Q: An arginine projects from a strand at the binding site, beside an apolar patch. The target is the C-type lysozyme inhibitor domain-containing protein of Nitratireductor arenosus.

Target: MADGSGADAGRASAPRGKATYRCDDGARMAVENRGASVIVTVDDSAPIILPASPADSRIRYGAPPYALLLDRNEALLMKSGAAPNTCRR

Starting minibinder: PSLLEILQEAGDQAGELALRELREQGYTRYRQIFAEILSAEGSIVKGVAVAFDLNGRMVLRKQFSVNVENLEDAPDLFADKLIEIIKAQ

Backbone model:
């Protein structure tokens, strides 16, 4: 297998840069995809920085209590103890 | 490491195990499978099964509960649940 970034960066990987999602719970989520990390802002909350986990992933980002799974058009935002939140761009 | 961190590591192992087993059984349309652990109360562990197809699109997200009486069994129990969910699609 090529290095991990190549394997996880298949056709539907979320593009680098900024995107805004509308979430099923009514929130707006902004994601800045920097490749090795993402910056996530939900509504007017403070930004959260999540590293790729595992480090070579380009679809899973997380640091307890958060995890974010991305494809090109959808994101699944998870927080320990809360219901998962599907967000679409 | 916290209990949820231990369970998430078991979930990571379970995703890899489930994907391998499913491929051996001819279910080859998935690129990645994740078990994202949300909570543990007593022996009941709740999580989200997430699957990505060969194009990297998120095609499954389904919440689950698993009874984990012994932590050493968690990877196998989560993998069995993931396989069950995938086969029910």

How does the binder meet that arginine?

A: Binder E36 forms a salt bridge with it, target R60. All structures and binding effects here are model predictions, and experiments might disagree. Each trial mutates the reference, meaning the best design so far.

Q: The first trial combines Q8Y and R61Y. Binder Q8, on the first helix, grazes target R60; binder R61, on the third strand, contacts E74, L76 and T86. Does complementarity improve?

A: No, predicted binding worsens sharply. Y8 reaches target P64, P65 and S80, and Y61 rests on L76 and P84. Losing the E74 salt bridge and T86 hydrogen bond may outweigh that packing.

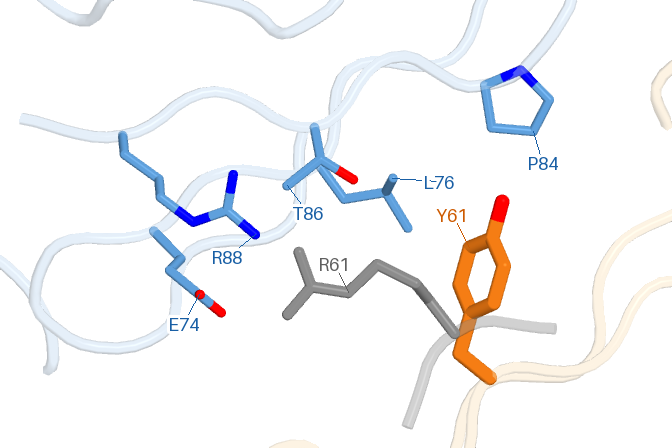
R61Y near target E74, L76 and T86, with the old side chain gray, the new orange and the target blue. These views use one predicted model apiece and draw its polar contacts as dashes; some don't hold up in repeat predictions, and the text doesn't count them.

Q: Binder E5 touches target P64, while F34, on the first strand, lies against I59, R60 and L69. Which way do E5A and F34L shift affinity?

A: Downward; it likely drops steeply. No reliable pose emerges. Leucine may cover that patch less fully than phenylalanine, though E5A could contribute.

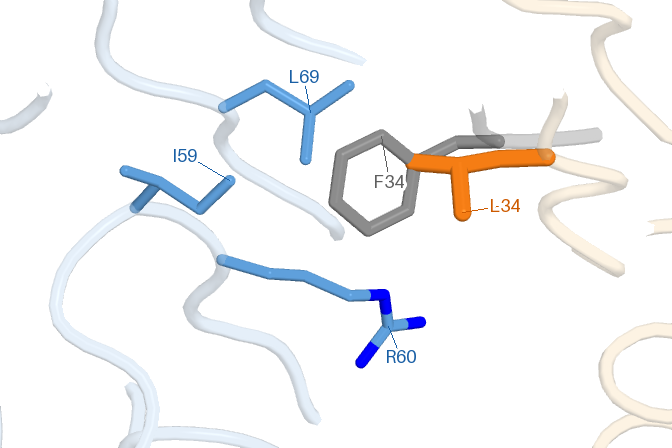
F34L beside target I59, R60 and L69.

Q: Binder F52, on the second strand, contacts target I59, L69, L70 and D71; Q63 touches P84. F52W with Q63L: good idea or bad?

A: Bad, by prediction; binding falls heavily. The complex is too uncertain to read, so crowding by tryptophan is only a guess.

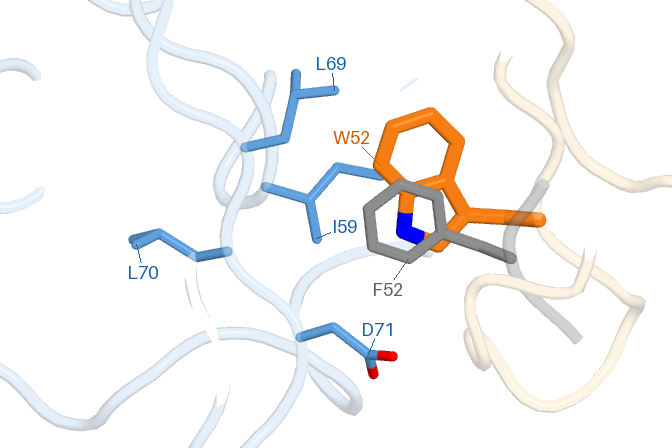
F52W beside target I59, L69, L70 and D71.

Q: Binder F34 covers target I59, R60 and L69, and loop residue N55 makes a backbone hydrogen bond to A12. Is binding gained or reduced with F34L and N55T?

A: Greatly reduced, in the model, with no dependable pose. F34L recurs with a different partner, which casts suspicion on it without isolating it.

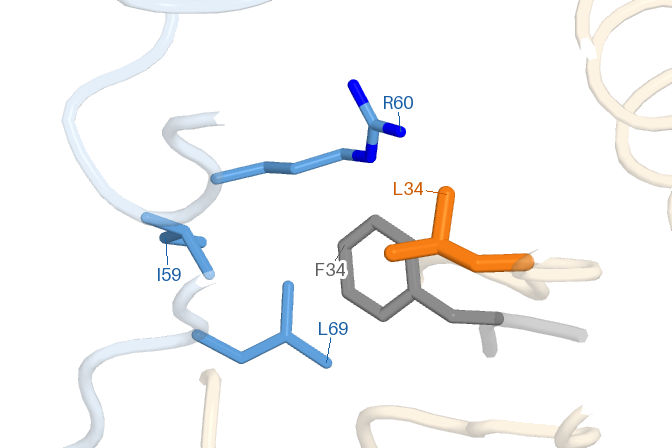
F34L with target I59, R60 and L69.

Q: In the binder, R57 grazes target A12 and D71, M58 contacts L69, D71, A75 and L76, and Q63 touches P84. Do R57K, M58I and Q63E leave affinity intact?

A: No, predicted affinity drops a long way. K57 brushes D71 and E74, and E63 retains P84, but I58 holds only D71. Branched isoleucine may lack methionine's reach toward the leucines.

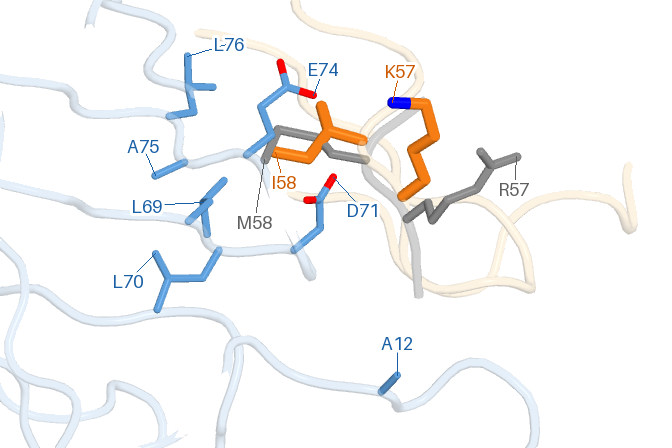
M58I and R57K near target L69, D71, E74 and L76.

Q: Binder L38, on the first strand, rests on target M78 and P84 and bonds to G81 through its backbone. S39 has no steady contact, and N55 bonds to A12. How does binding shift with L38N, S39G and N55D?

A: Upward, in the prediction, making this the reference. N38 keeps the backbone bond and adds hydrogen bonds with the target's K79 to A82 stretch, while G39 and D55 make only glancing contact. Asparagine's amide plausibly suits that exposed backbone, though the mutations share the credit.

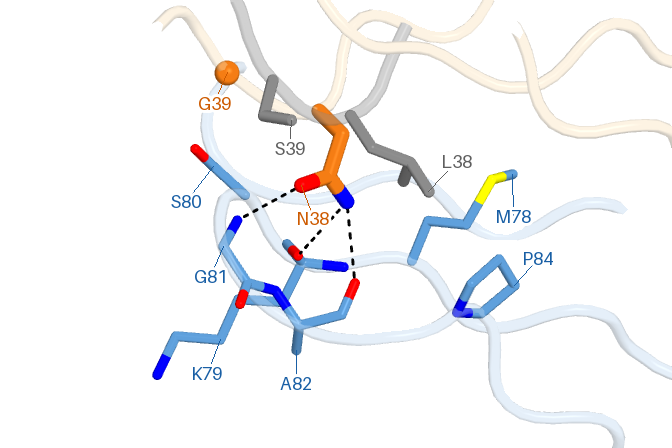
L38N and S39G beside target M78 through A82 and P84.

Q: Binder E5 touches target P64, and F52 now rests on I59 and L69. Do E5Q and F52Y improve the fit?

A: No, modelled binding is much worse. Q5 keeps P64; Y52 bonds to the L70 backbone but leaves L69. The hydroxyl may pull the ring from its apolar seat.

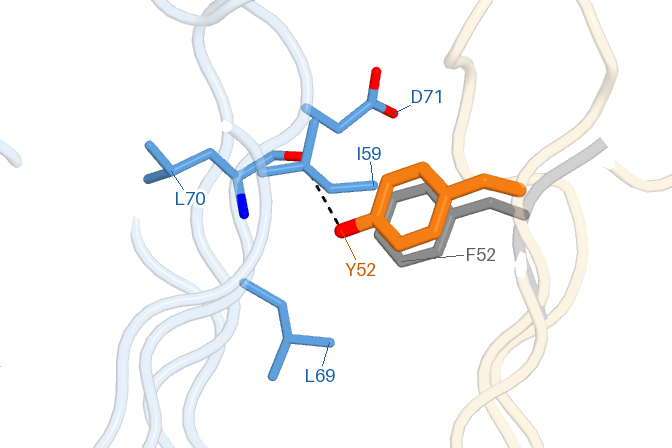
F52Y near target I59, L69 and L70.

Q: Binder R31 sits near target R11, Q32 touches I59, and R57 lies against R72. Which direction does affinity take with R31H, Q32V and R57Y?

A: Likely far downward. No trustworthy pose results. Removing like-charge pairings might seem helpful, and the contacts don't explain the loss.

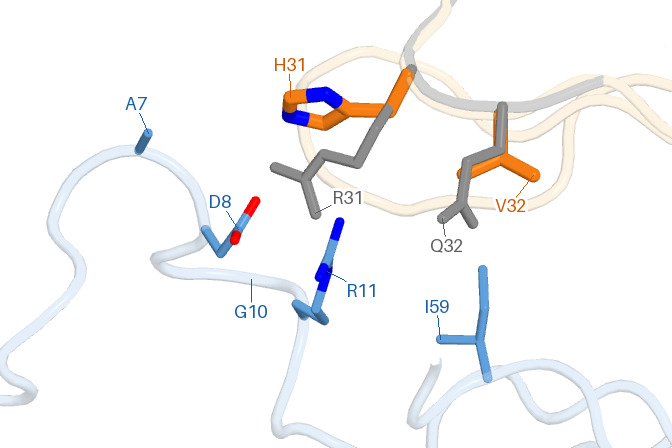
R31H and Q32V, overlaid on the reference pose, near target R11 and I59.

Q: Binder M58 contacts target L69, D71 and L76; R61 contacts E74, L76 and T86. Are M58V and R61Y a good idea?

A: A bad one; predicted binding plunges, and placement is uncertain. Both replace long, flexible side chains, which may be needed around L76.

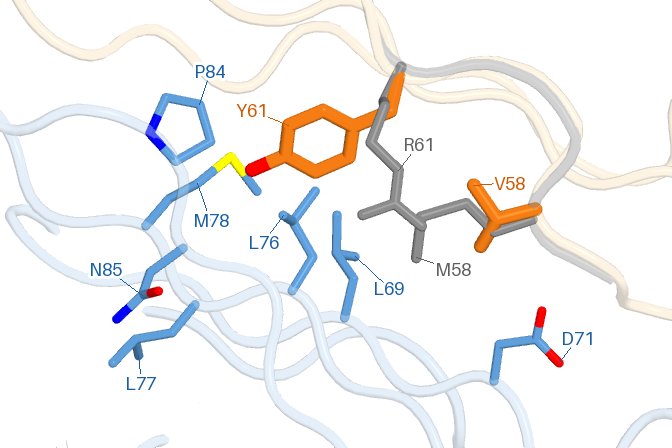
R61Y and M58V, overlaid on the reference pose, near target L69, D71, L76 and P84.

Q: In the binder's loop, D55 grazes target G10 and R72, and G56 grazes G10 and D71. Do D55N and G56E gain or reduce binding?

A: They gain it, computationally, and become the reference. The restored N55 has no steady contact, while E56 reaches target I59. That added packing may help, though contacts also shift elsewhere.

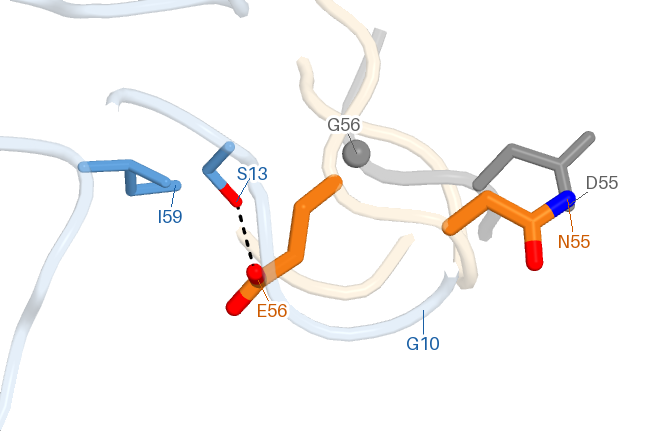
G56E and D55N near target G10, S13 and I59.

Q: Binder L4, on the first helix, touches target S80, and R61 contacts E74, L76 and T86. Does affinity survive L4Y and R61Y?

A: No, expected affinity falls sharply, without a credible pose. R61Y has now accompanied heavy losses with different partners, suggesting tyrosine suits this position poorly.

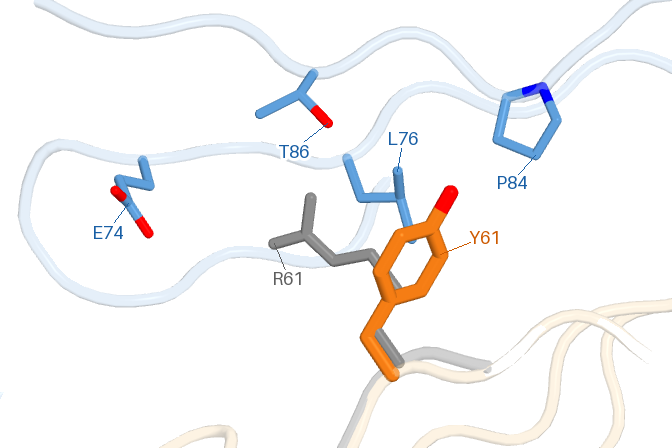
R61Y near target E74, L76, P84 and T86.

Q: Binder I44 and A49, on the second strand, make no steady target contact. How does binding shift, if at all, with I44T and A49L?

A: It shifts upward in the model, and both carry forward. Neither new residue engages the target, but binder L4 and Q8 regain P64. An indirect effect on the fold is possible; the contacts leave the cause unclear.

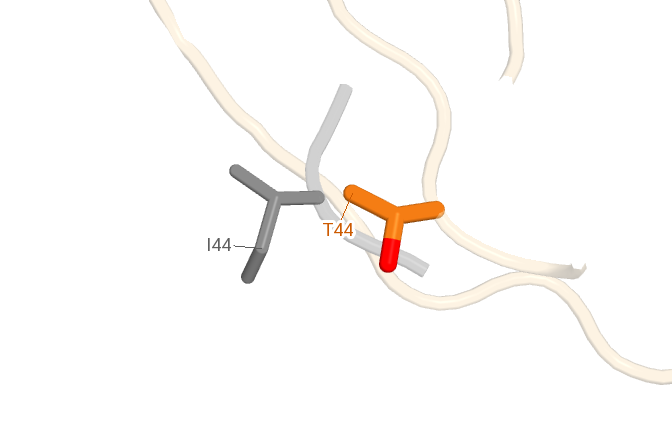
I44T, with no target residue close enough to draw.

Q: Binder N38 hydrogen-bonds to target S80, G81 and A82, and V50 touches L69. Do N38D and V50W improve complementarity?

A: No, predicted binding deteriorates greatly, with no convincing pose. Aspartate's side chain cannot donate hydrogen bonds to backbone carbonyls, and tryptophan may crowd L69; either could be responsible.

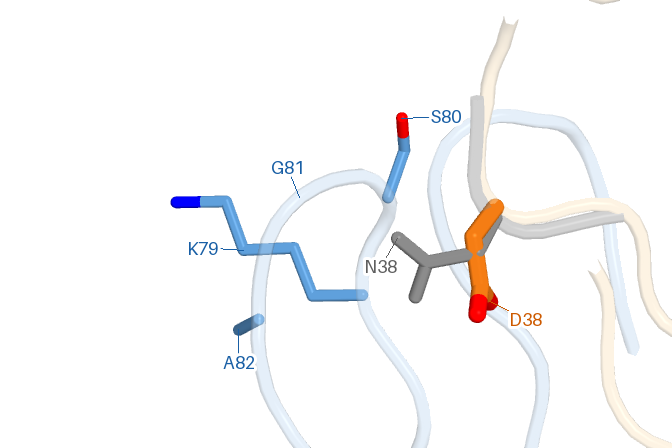
N38D, overlaid on the reference pose, beside target K79, S80, G81 and A82.

Q: Binder Q8 touches target P64, while E36 pairs with R60 and lies against L69 and M78. Where do Q8M and E36K send affinity?

A: Probably steeply downward. The pose is unreliable, but lysine would replace a salt bridge with repulsion from R60, a plausible cause.

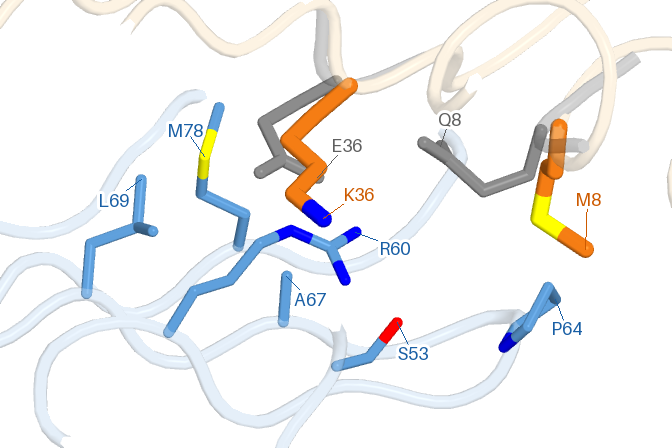
E36K and Q8M near target R60, P64, L69 and M78.

Q: Binder E36 contacts target R60, L69 and M78, F52 touches I59, and R61 contacts L76 and T86. E36D, F52W and R61K: good or bad for binding?

A: Bad; computed binding drops substantially. W52 adds L69 and L70, D36 keeps the salt bridge but loses L69, and K61 trades T86 for E74. Binder F34 also leaves L69, so preserving charges apparently cannot make up for altered shape.

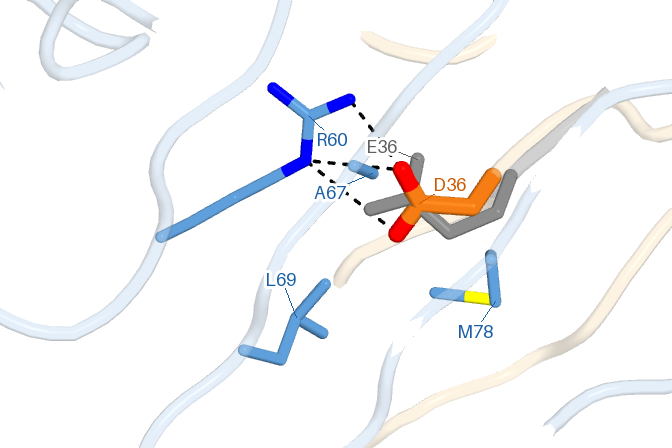
E36D beside target R60, L69 and M78.

Q: Binder F34 covers target I59, R60 and L69, and R61 contacts L76 and T86. Is binding gained or reduced with F34W and R61E?

A: Reduced, in the prediction. W34 keeps the same partners, but E61 loses T86, and binder Q32 and E36 slip off I59 and L69. The larger ring may displace its neighbors, or the charge reversal may be responsible.

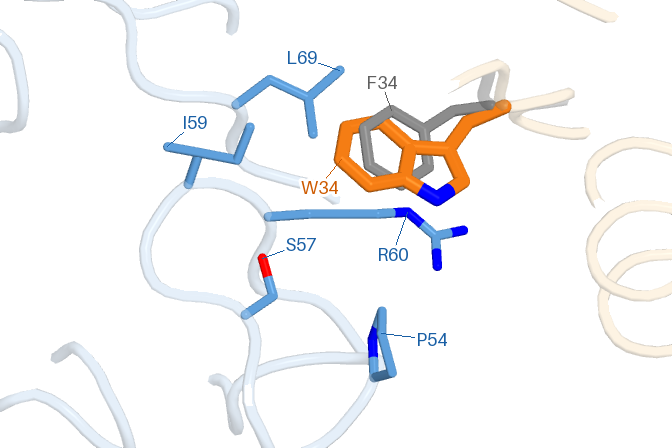
F34W near target P54, I59, R60 and L69.

Q: Which design is best overall?

A: The one carrying L38N, S39G, I44T, A49L and G56E. Its predicted binding is far better than the starting design's, and its interface is confidently modelled.

Final design: PSLLEILQEAGDQAGELALRELREQGYTRYRQIFAEINGAEGSTVKGVLVAFDLNERMVLRKQFSVNVENLEDAPDLFADKLIEIIKAQ

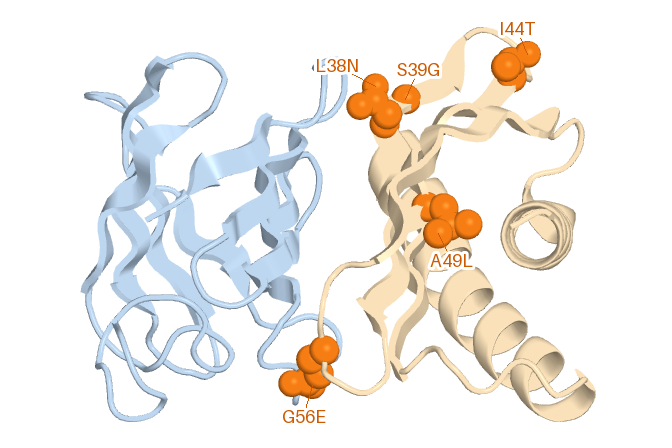
The final complex, with the target pale blue, the binder pale orange and side chains differing from the start as orange spheres.

Q: What does this target want from a binder?

A: The predictions favor apolar cover for target I59, L69 and L76, supplied by binder F34, V50, F52 and a flexible M58. They favor glutamate at binder position 36 opposite target R60, asparagine at 38 against the backbone of the S80 to A82 loop, and arginine at 61 reaching L76 and T86. Binder L4, E5 and Q8 rest against target P64.

Because mutations come in groups, individual blame remains an inference. Still, the predictions argue against resizing the rings at binder positions 34 and 52, short branched side chains at 58, a positive charge at 36, aspartate at 38 paired with bulk at 50, and replacing the arginine at 61.